The target is ferrous iron transport protein A from Streptomyces.

Target sequence: MEPVRKKDIHMTIRYYLSFSMDPLMPREGEGDFNFFALGDGEINSTGGTVVRLDPGQQGSLDVCTSDTRYVRRLEVAELTPGTQLCVVNKGNVGLIEIRALPDPKAPSSYLTFDATIWRQAIRSQ

Starting nanobody, numbered sequentially: QVQLQESGGGLVQPGGSLRLSCTASESLYKRALMGWYRQISGKERELVARISVGFLWTDYSDSVKGRFTITRDNTKNTVYLQMNSLKRGDTAVYYCNAMTYEDYEFVDIWGQGTQVTVSS

Folding the sequences together gives this model.
Amino acid sequence: MEPVRKKDIHMTIRYYLSFSMDPLMPREGEGDFNFFALGDGEINSTGGTVVRLDPGQQGSLDVCTSDTRYVRRLEVAELTPGTQLCVVNKGNVGLIEIRALPDPKAPSSYLTFDATIWRQAIRSQ
Amino acid sequence: QVQLQESGGGLVQPGGSLRLSCTASESLYKRALMGWYRQISGKERELVARISVGFLWTDYSDSVKGRFTITRDNTKNTVYLQMNSLKRGDTAVYYCNAMTYEDYEFVDIWGQGTQVTVSS
């Protein structure tokens, strides 16, 4: 199974990434990987799950489909550059690697990340 | 009041000003997007303004841009709506809102509302 990859995605508050759309680019709204202006900033997946991998743990399709530590949401404050996240939504699996965190004091704040997406990967071992 | 307490409404002449306040419980404030909606008699509730408590981000309806300003005081878990250059069309019940994300969907929590009446 060949993943779709995109590096250096910049996503601002109220934007989301859809794992099934081409091109992979943030859009205003909600979907597979969301950045919301709730509290101190929140990452979630509408109808899906998120896992924050351990420091130094390398994500993969196998890791993201076997990890049981999933949560409904994460606060941006819990992330650091280099953090890897697994996002599972409607059969799609996304590996997100955080490159930069939004600056709460900046007029325009971006979550910057790389994405690797395995589309319709559930049950494709 | 349980989760949101509003104050500051009243009667004012056209061109006047009012300031609304809304205080949330700490646990709600820390996880919510805070804002104000209004309901003009005979119409559906509409967005007025909302504010991130963690970032420099605000959102205003077009009808109030330049006249209304939303601000926050995170030490008091309170947001404020400064309403200037009020017009008769601003007459409405104003509701504080806290939007959270619960059980894979957005949830709105509402204040009881405060009447703002612009009349000469």

All structures and outcomes here are computed predictions, not measurements.

## Design 1

Binder Val53, in CDR2, rests against target Gly39. What does p.Val53Ile do?

Result: Computed binding goes up, and this design becomes the incumbent. Ile53 still meets Gly39, while binder Tyr101 gains target Arg72 and Arg73, and binder Phe106 gains target Leu38. The extra carbon may subtly reseat the nanobody.

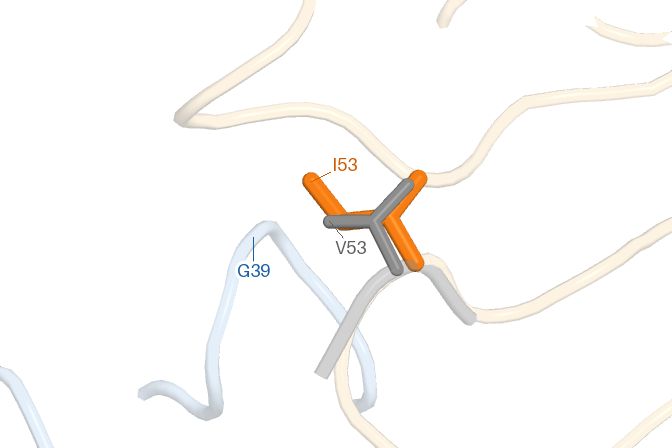
The p.Val53Ile site beside target Gly39, with the old side chain gray, the new one orange and the target's residues blue. Each close-up shows one of several predicted models, with close polar atoms joined by dashes; the discussion ignores those that don't recur across predictions.

## Design 2

Binder Gly54 in CDR2 now only grazes target Gly39, Asp40 and Pro104. How does p.Gly54Ala fare?

Result: Predicted binding is about the same, so the incumbent stays. Ala54 leans on Asp40, and binder Arg31 is no longer near the like-charged target Arg73. A methyl group seems to fit without helping.

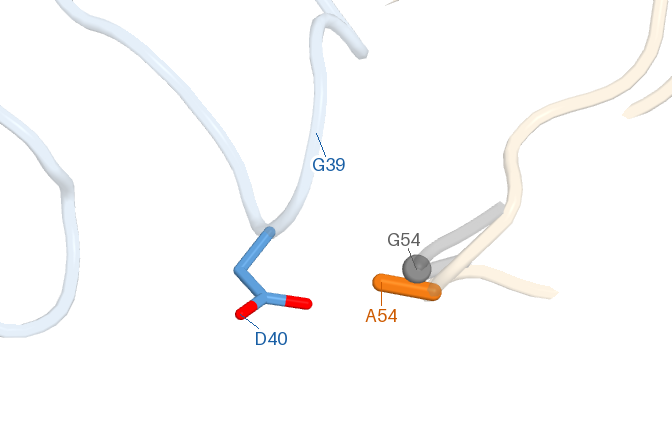
The p.Gly54Ala site with target Gly39 and Asp40.

## Design 3

Binder Ser52 in CDR2 lightly brushes target Ala37 and Gly39. What follows from p.Ser52Pro?

Result: A predicted loss. Both Pro52 and binder Phe55 settle against target Ala37, so the contacts do not explain it. Proline may constrain the loop unfavorably.

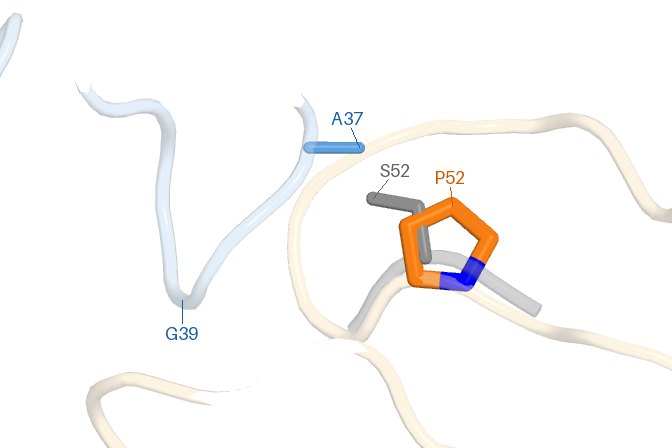
Target Ala37 and Gly39 beside p.Ser52Pro.

## Design 4

In CDR2, binder Ile53 meets target Gly39 and binder Leu56 meets target Lys105. What does p.Ile53Phe/p.Leu56Gln do?

Result: This is expected to be a far weaker binder, with no reliable placement on the target. A ring may be too bulky beside Gly39, though either mutation could be responsible.

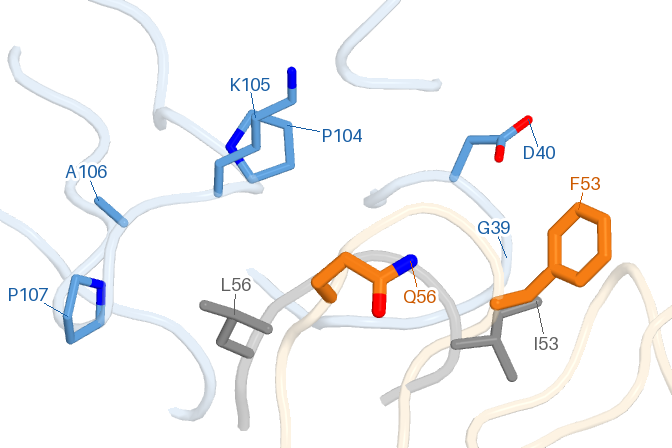
The p.Ile53Phe/p.Leu56Gln sites with target Gly39, Asp40 and Pro104 to Pro107.

## Design 5

Binder Gly54 skims target Gly39, Asp40 and Pro104, while Thr100 in CDR3 just reaches target Leu38. How does p.Gly54Pro/p.Thr100Val compare?

Result: Computed binding goes down sharply, and the bound arrangement is uncertain. Proline could distort the CDR2 turn, but its effect cannot be separated from losing the threonine hydroxyl.

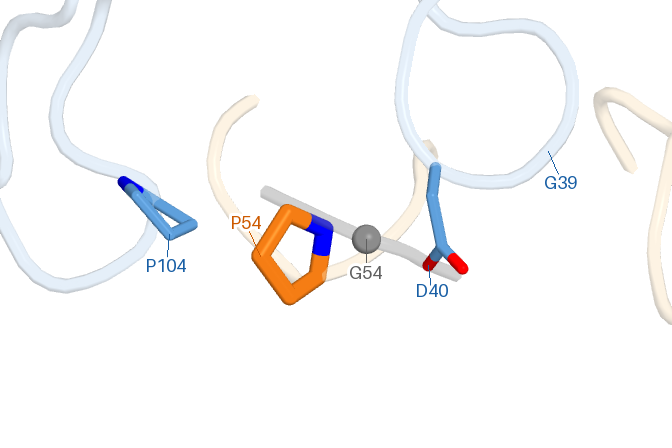
Mutation p.Gly54Pro overlaid on the earlier pose, with target Gly39, Asp40 and Pro104.

## Design 6

Binder Tyr104 in CDR3 lies against target Gly47, Gly48 and Arg72, with a backbone hydrogen bond to Gly47. What comes of p.Tyr104Phe?

Result: Computed binding holds level, and Tyr104 is kept. Phe104 preserves those contacts and adds target Thr49, while binder Tyr101 gains target Thr46 and a backbone hydrogen bond to target Arg73. The hydroxyl appears dispensable.

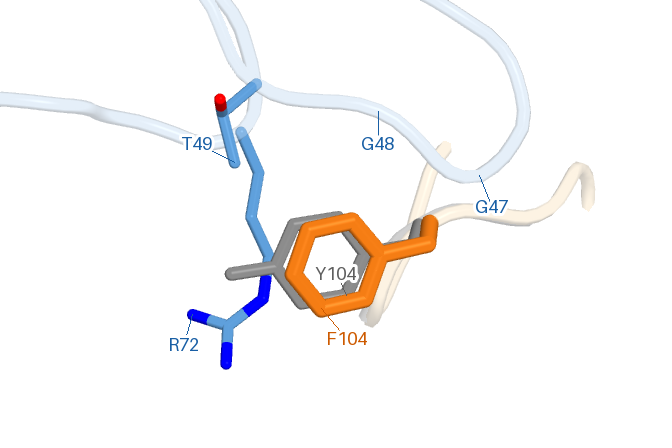
Target Gly47, Gly48, Thr49 and Arg72 around p.Tyr104Phe.

## Design 7

Binder Ala32 in CDR1 shares a backbone hydrogen bond with target Gly39, and binder Tyr104 covers target Gly47, Gly48 and Arg72. What about p.Ala32Ser/p.Tyr104Phe?

Result: There is no clear predicted change, and the incumbent stands. Ser32 keeps the bond, plausibly because it is also small. Phe104 keeps its packing without the bond to Gly47, and binder Arg31 no longer neighbors target Arg73.

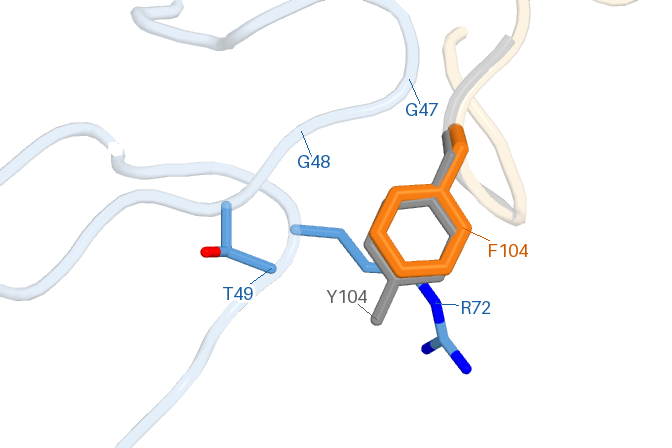
The p.Tyr104Phe site with target Gly47 to Thr49 and Arg72.

## Design 8

Binder Ser52 makes only glancing contact with target Ala37 and Gly39. How does p.Ser52Lys fare?

Result: The predicted loss is large, and no dependable complex emerges. Since proline also does worse, this position probably suits a small residue that leaves the backbone unconstrained.

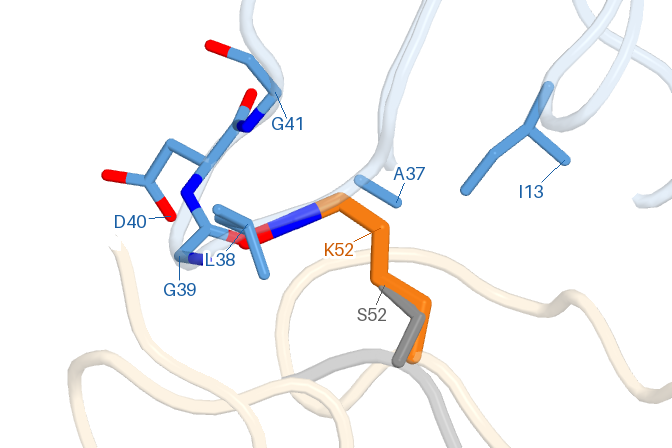
Target Ile13 and Ala37 to Gly41 around p.Ser52Lys.

## Design 9

In CDR3, binder Thr100 grazes target Leu38, and binder Phe106 nestles against target Glu30, Phe36 and Leu38. What does p.Thr100Asn/p.Phe106Glu do?

Result: A much weaker binder is expected, and its contacts are unresolved. Glutamate would replace aromatic packing with a negative charge near Glu30, a likely cost, although Asn100 may contribute.

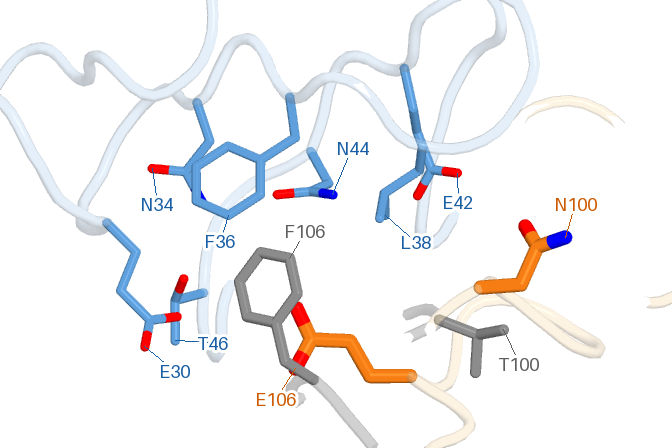
Mutations p.Thr100Asn/p.Phe106Glu overlaid on the earlier pose, near target Glu30, Phe36 and Leu38.

## Design 10

Binder Arg50 in CDR2 sits near target Arg14. Binder Tyr101 in CDR3 contacts target Asn44, Arg72 and Arg73 and hydrogen-bonds to the backbone of target Ser45. What follows from p.Arg50Lys/p.Tyr101Phe?

Result: A predicted gain makes this the incumbent. Lys50 has no consistent target partner, and Phe101 rests on target Asn44 and Thr46. Lysine is still positive, but may lie farther from Arg14 and ease repulsion. Neither mutation can be credited alone.

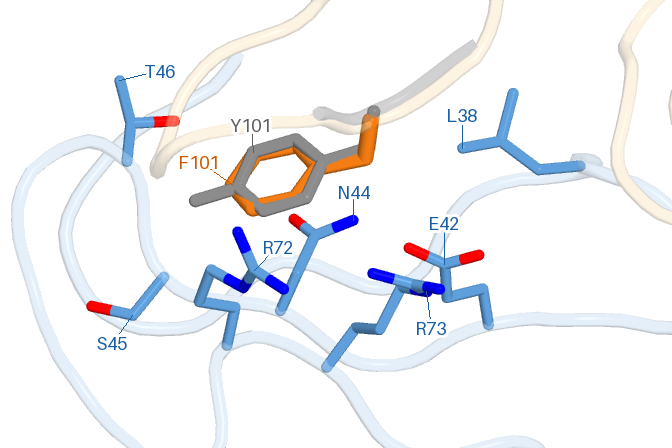
The p.Tyr101Phe site with target Asn44 to Thr46, Arg72 and Arg73.

## Design 11

In CDR1, binder Ala32 hydrogen-bonds to the backbone of target Gly39, and binder Leu33 skims target Phe36 to Gly39. How does p.Ala32Thr/p.Leu33Lys compare?

Result: Computed binding goes down steeply, leaving no trustworthy pose. Lysine may be ill-suited to this nonpolar stretch, or threonine may crowd the backbone bond.

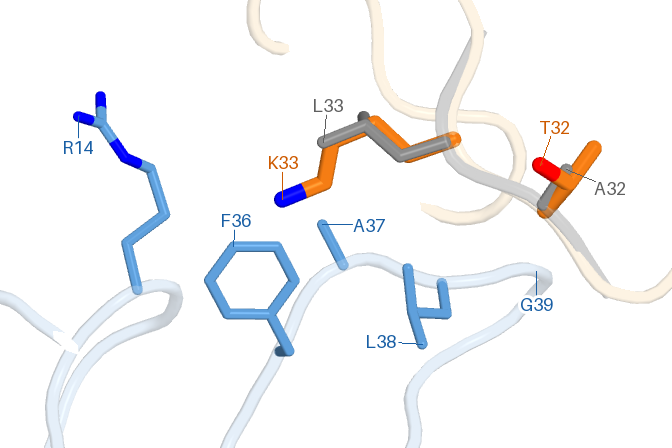
Mutations p.Ala32Thr/p.Leu33Lys overlaid on the earlier pose, with target Arg14 and Phe36 to Gly39.

## Design 12

Binder Phe55 in CDR2 sits among target Ile13, Phe35, Asp40, Gly41, Pro102, Pro104 and Ser109. What comes of p.Phe55Thr?

Result: A large predicted loss, with the nanobody's placement in doubt. Threonine is probably too short and polar to fill this partly hydrophobic pocket.

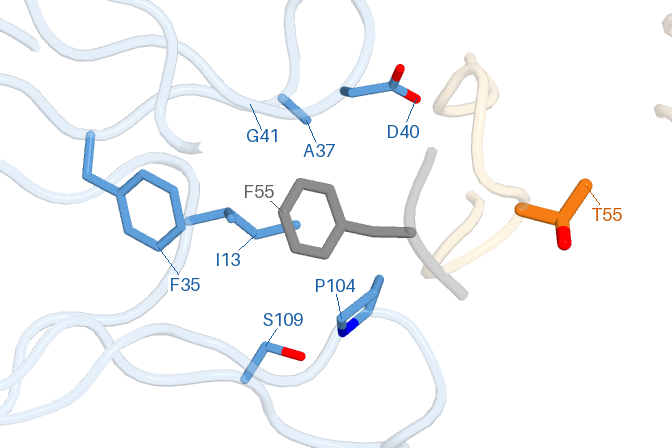
Mutation p.Phe55Thr overlaid on the earlier pose, near target Ile13, Phe35, Asp40 and Pro104.

## Design 13

Binder Phe55 occupies that same pocket, binder Leu56 touches target Lys105, and Met99 in CDR3 touches target Phe36. What does p.Phe55Leu/p.Leu56Ala/p.Met99Leu do?

Result: This is expected to be a stronger binder and becomes the incumbent. Leu55 contacts target Ile13, Ala37, Asp40, Gly41 and Pro104. Ala56 keeps Lys105 and adds a backbone hydrogen bond to Pro104. Binder Leu99 and Leu33 now meet target Leu38, and binder Trp57 meets Ala37. Smaller but still nonpolar side chains may let CDR2 sit closer, though the individual contributions are unknown.

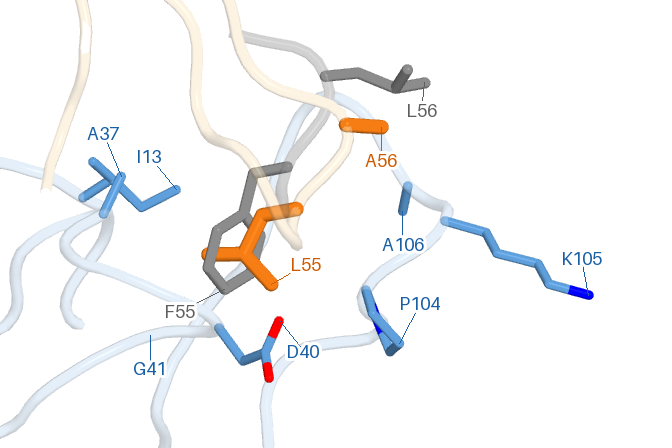
The p.Phe55Leu/p.Leu56Ala sites with target Ile13, Ala37, Pro104 and Lys105.

## Design 14

Binder Ile53 meets target Gly39, binder Ala56 engages target Pro104 and Lys105, and binder Phe106 lies on target Glu30, Asn34, Phe36 and Leu38. What about p.Ile53Leu/p.Ala56Ile/p.Phe106Tyr?

Result: Computed binding goes far down, and no new contacts can be assigned. Added bulk at 56 or 106, or the altered shape at 53, could spoil a close fit.

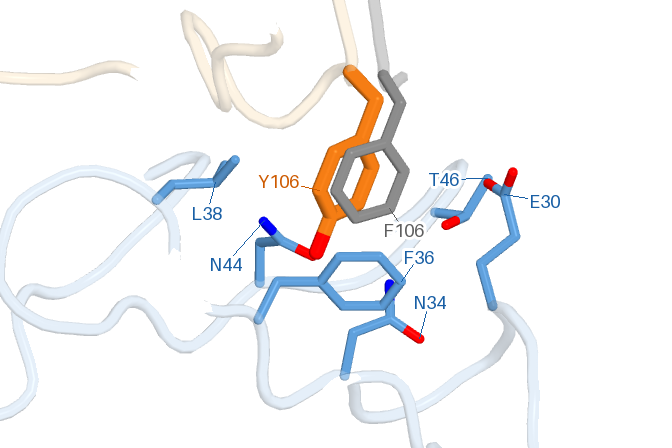
Mutation p.Phe106Tyr overlaid on the earlier pose, near target Glu30, Asn34, Phe36 and Leu38.

## Design 15

In this incumbent, binder Gly54 shares a backbone hydrogen bond with target Gly39. How does p.Gly54Ser fare?

Result: A far weaker binder is expected, with no convincing bound position. Alanine is tolerated in Design 2, where this contact is looser, so the loop may now lack room for a side chain, or the hydroxyl itself may interfere.

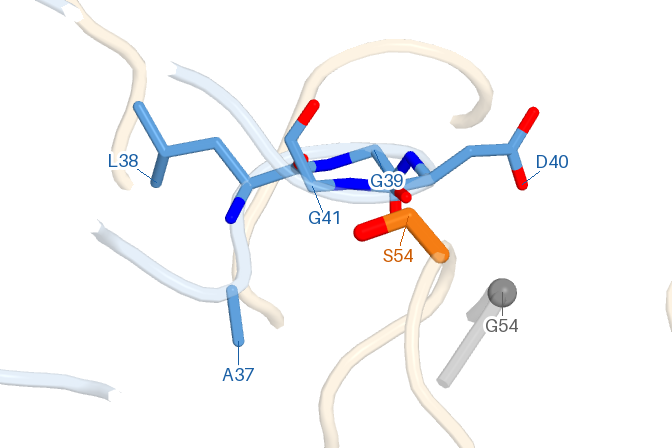
Mutation p.Gly54Ser overlaid on the earlier pose, with target Ala37 to Gly41.

## Design 16

Binder Leu33 contacts target Ala37 and Leu38, Asp59 in CDR2 forms a salt bridge with target Arg14, and binder Tyr104 covers target Gly47 to Thr49 and Arg72. What follows from p.Leu33Trp/p.Asp59Tyr/p.Tyr104Lys?

Result: The predicted loss is large and the pose unreliable. Crowding by tryptophan, removal of the salt bridge and a positive charge beside Arg72 are all plausible causes.

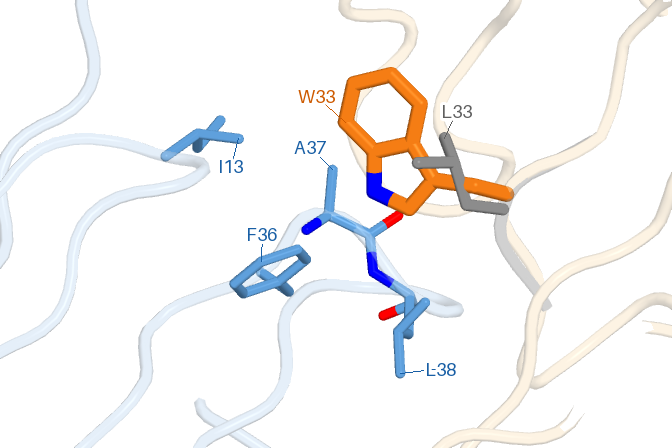
Mutation p.Leu33Trp overlaid on the earlier pose, with target Ile13 and Phe36 to Leu38.

## Design 17

Binder Ile53 rests against target Gly39. What does p.Ile53Leu do alone?

Result: Computed binding goes down, and Leu53 hardly reaches Gly39. Isoleucine outperforms both its isomer and the shorter valine, suggesting that length and branching near the backbone both matter.

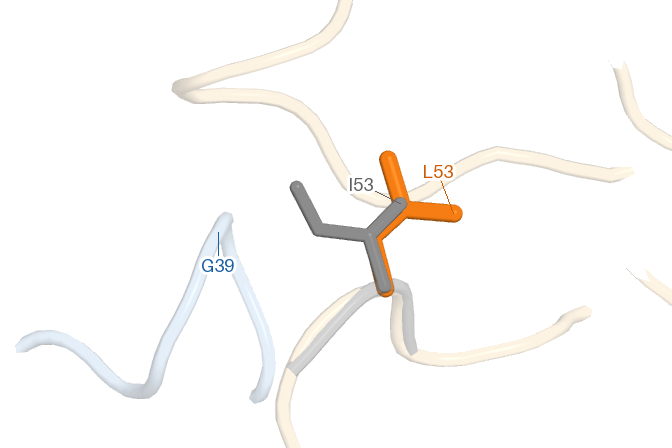
Target Gly39 beside p.Ile53Leu.

## Design 18

Binder Ala32 and Ile53 both engage target Gly39, by a backbone hydrogen bond and by packing respectively. How does p.Ala32Gly/p.Ile53Met compare?

Result: A large predicted loss, without a well-defined complex. Glycine and unbranched methionine are both more flexible, and either may loosen the fit around Gly39.

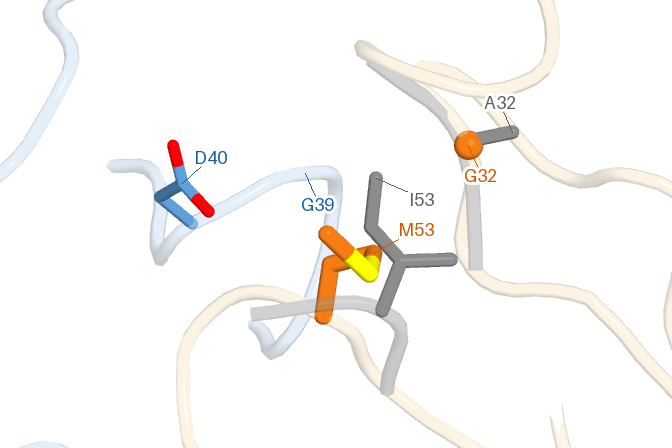
The p.Ala32Gly/p.Ile53Met sites with target Gly39 and Asp40.

## What this target wants

The best overall is Design 13, carrying p.Arg50Lys/p.Val53Ile/p.Phe55Leu/p.Leu56Ala/p.Met99Leu/p.Tyr101Phe. It is expected to be a far stronger binder than the starting nanobody, with moderate confidence in its modelled interface.

Final sequence: QVQLQESGGGLVQPGGSLRLSCTASESLYKRALMGWYRQISGKERELVAKISIGLAWTDYSDSVKGRFTITRDNTKNTVYLQMNSLKRGDTAVYYCNALTFEDYEFVDIWGQGTQVTVSS

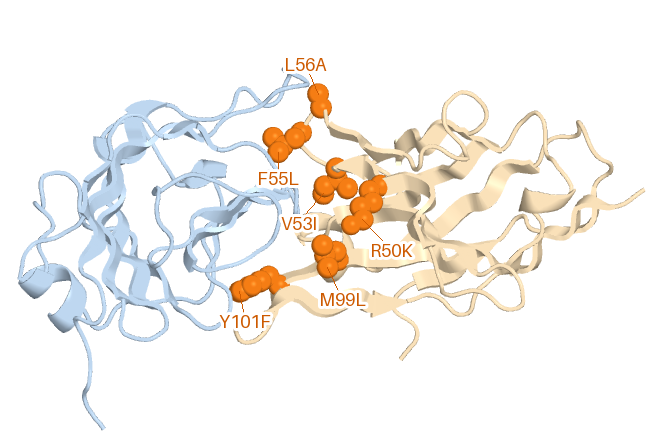
The final complex, with the target pale blue, the binder pale orange and side chains that differ from the start as orange spheres.

The predictions favor a close fit around the target's Ala37 to Gly41 loop. Binder Ala32 and Gly54 bond to its backbone, Leu33 and Ile53 pack against it, and position 52 does best as a small serine. Position 55 appears to need a sizeable hydrophobic residue, with leucine favored in combination with Ala56 and Leu99. Nearby, binder Trp57 covers target Ile13, Arg14 and Ala37.

In CDR3, the favored design has rings at 101, 104 and 106, and either tyrosine or phenylalanine serves at 104. Binder Asp59 and Asp103 complement target Arg14 and Arg72, although neither aspartate is tested alone.

Single mutations argue against proline or lysine at 52, leucine at 53, serine at 54 and threonine at 55. Less directly, the combined mutations suggest avoiding charges against target Phe36 to Leu38 and extra bulk at binder positions 33 and 53.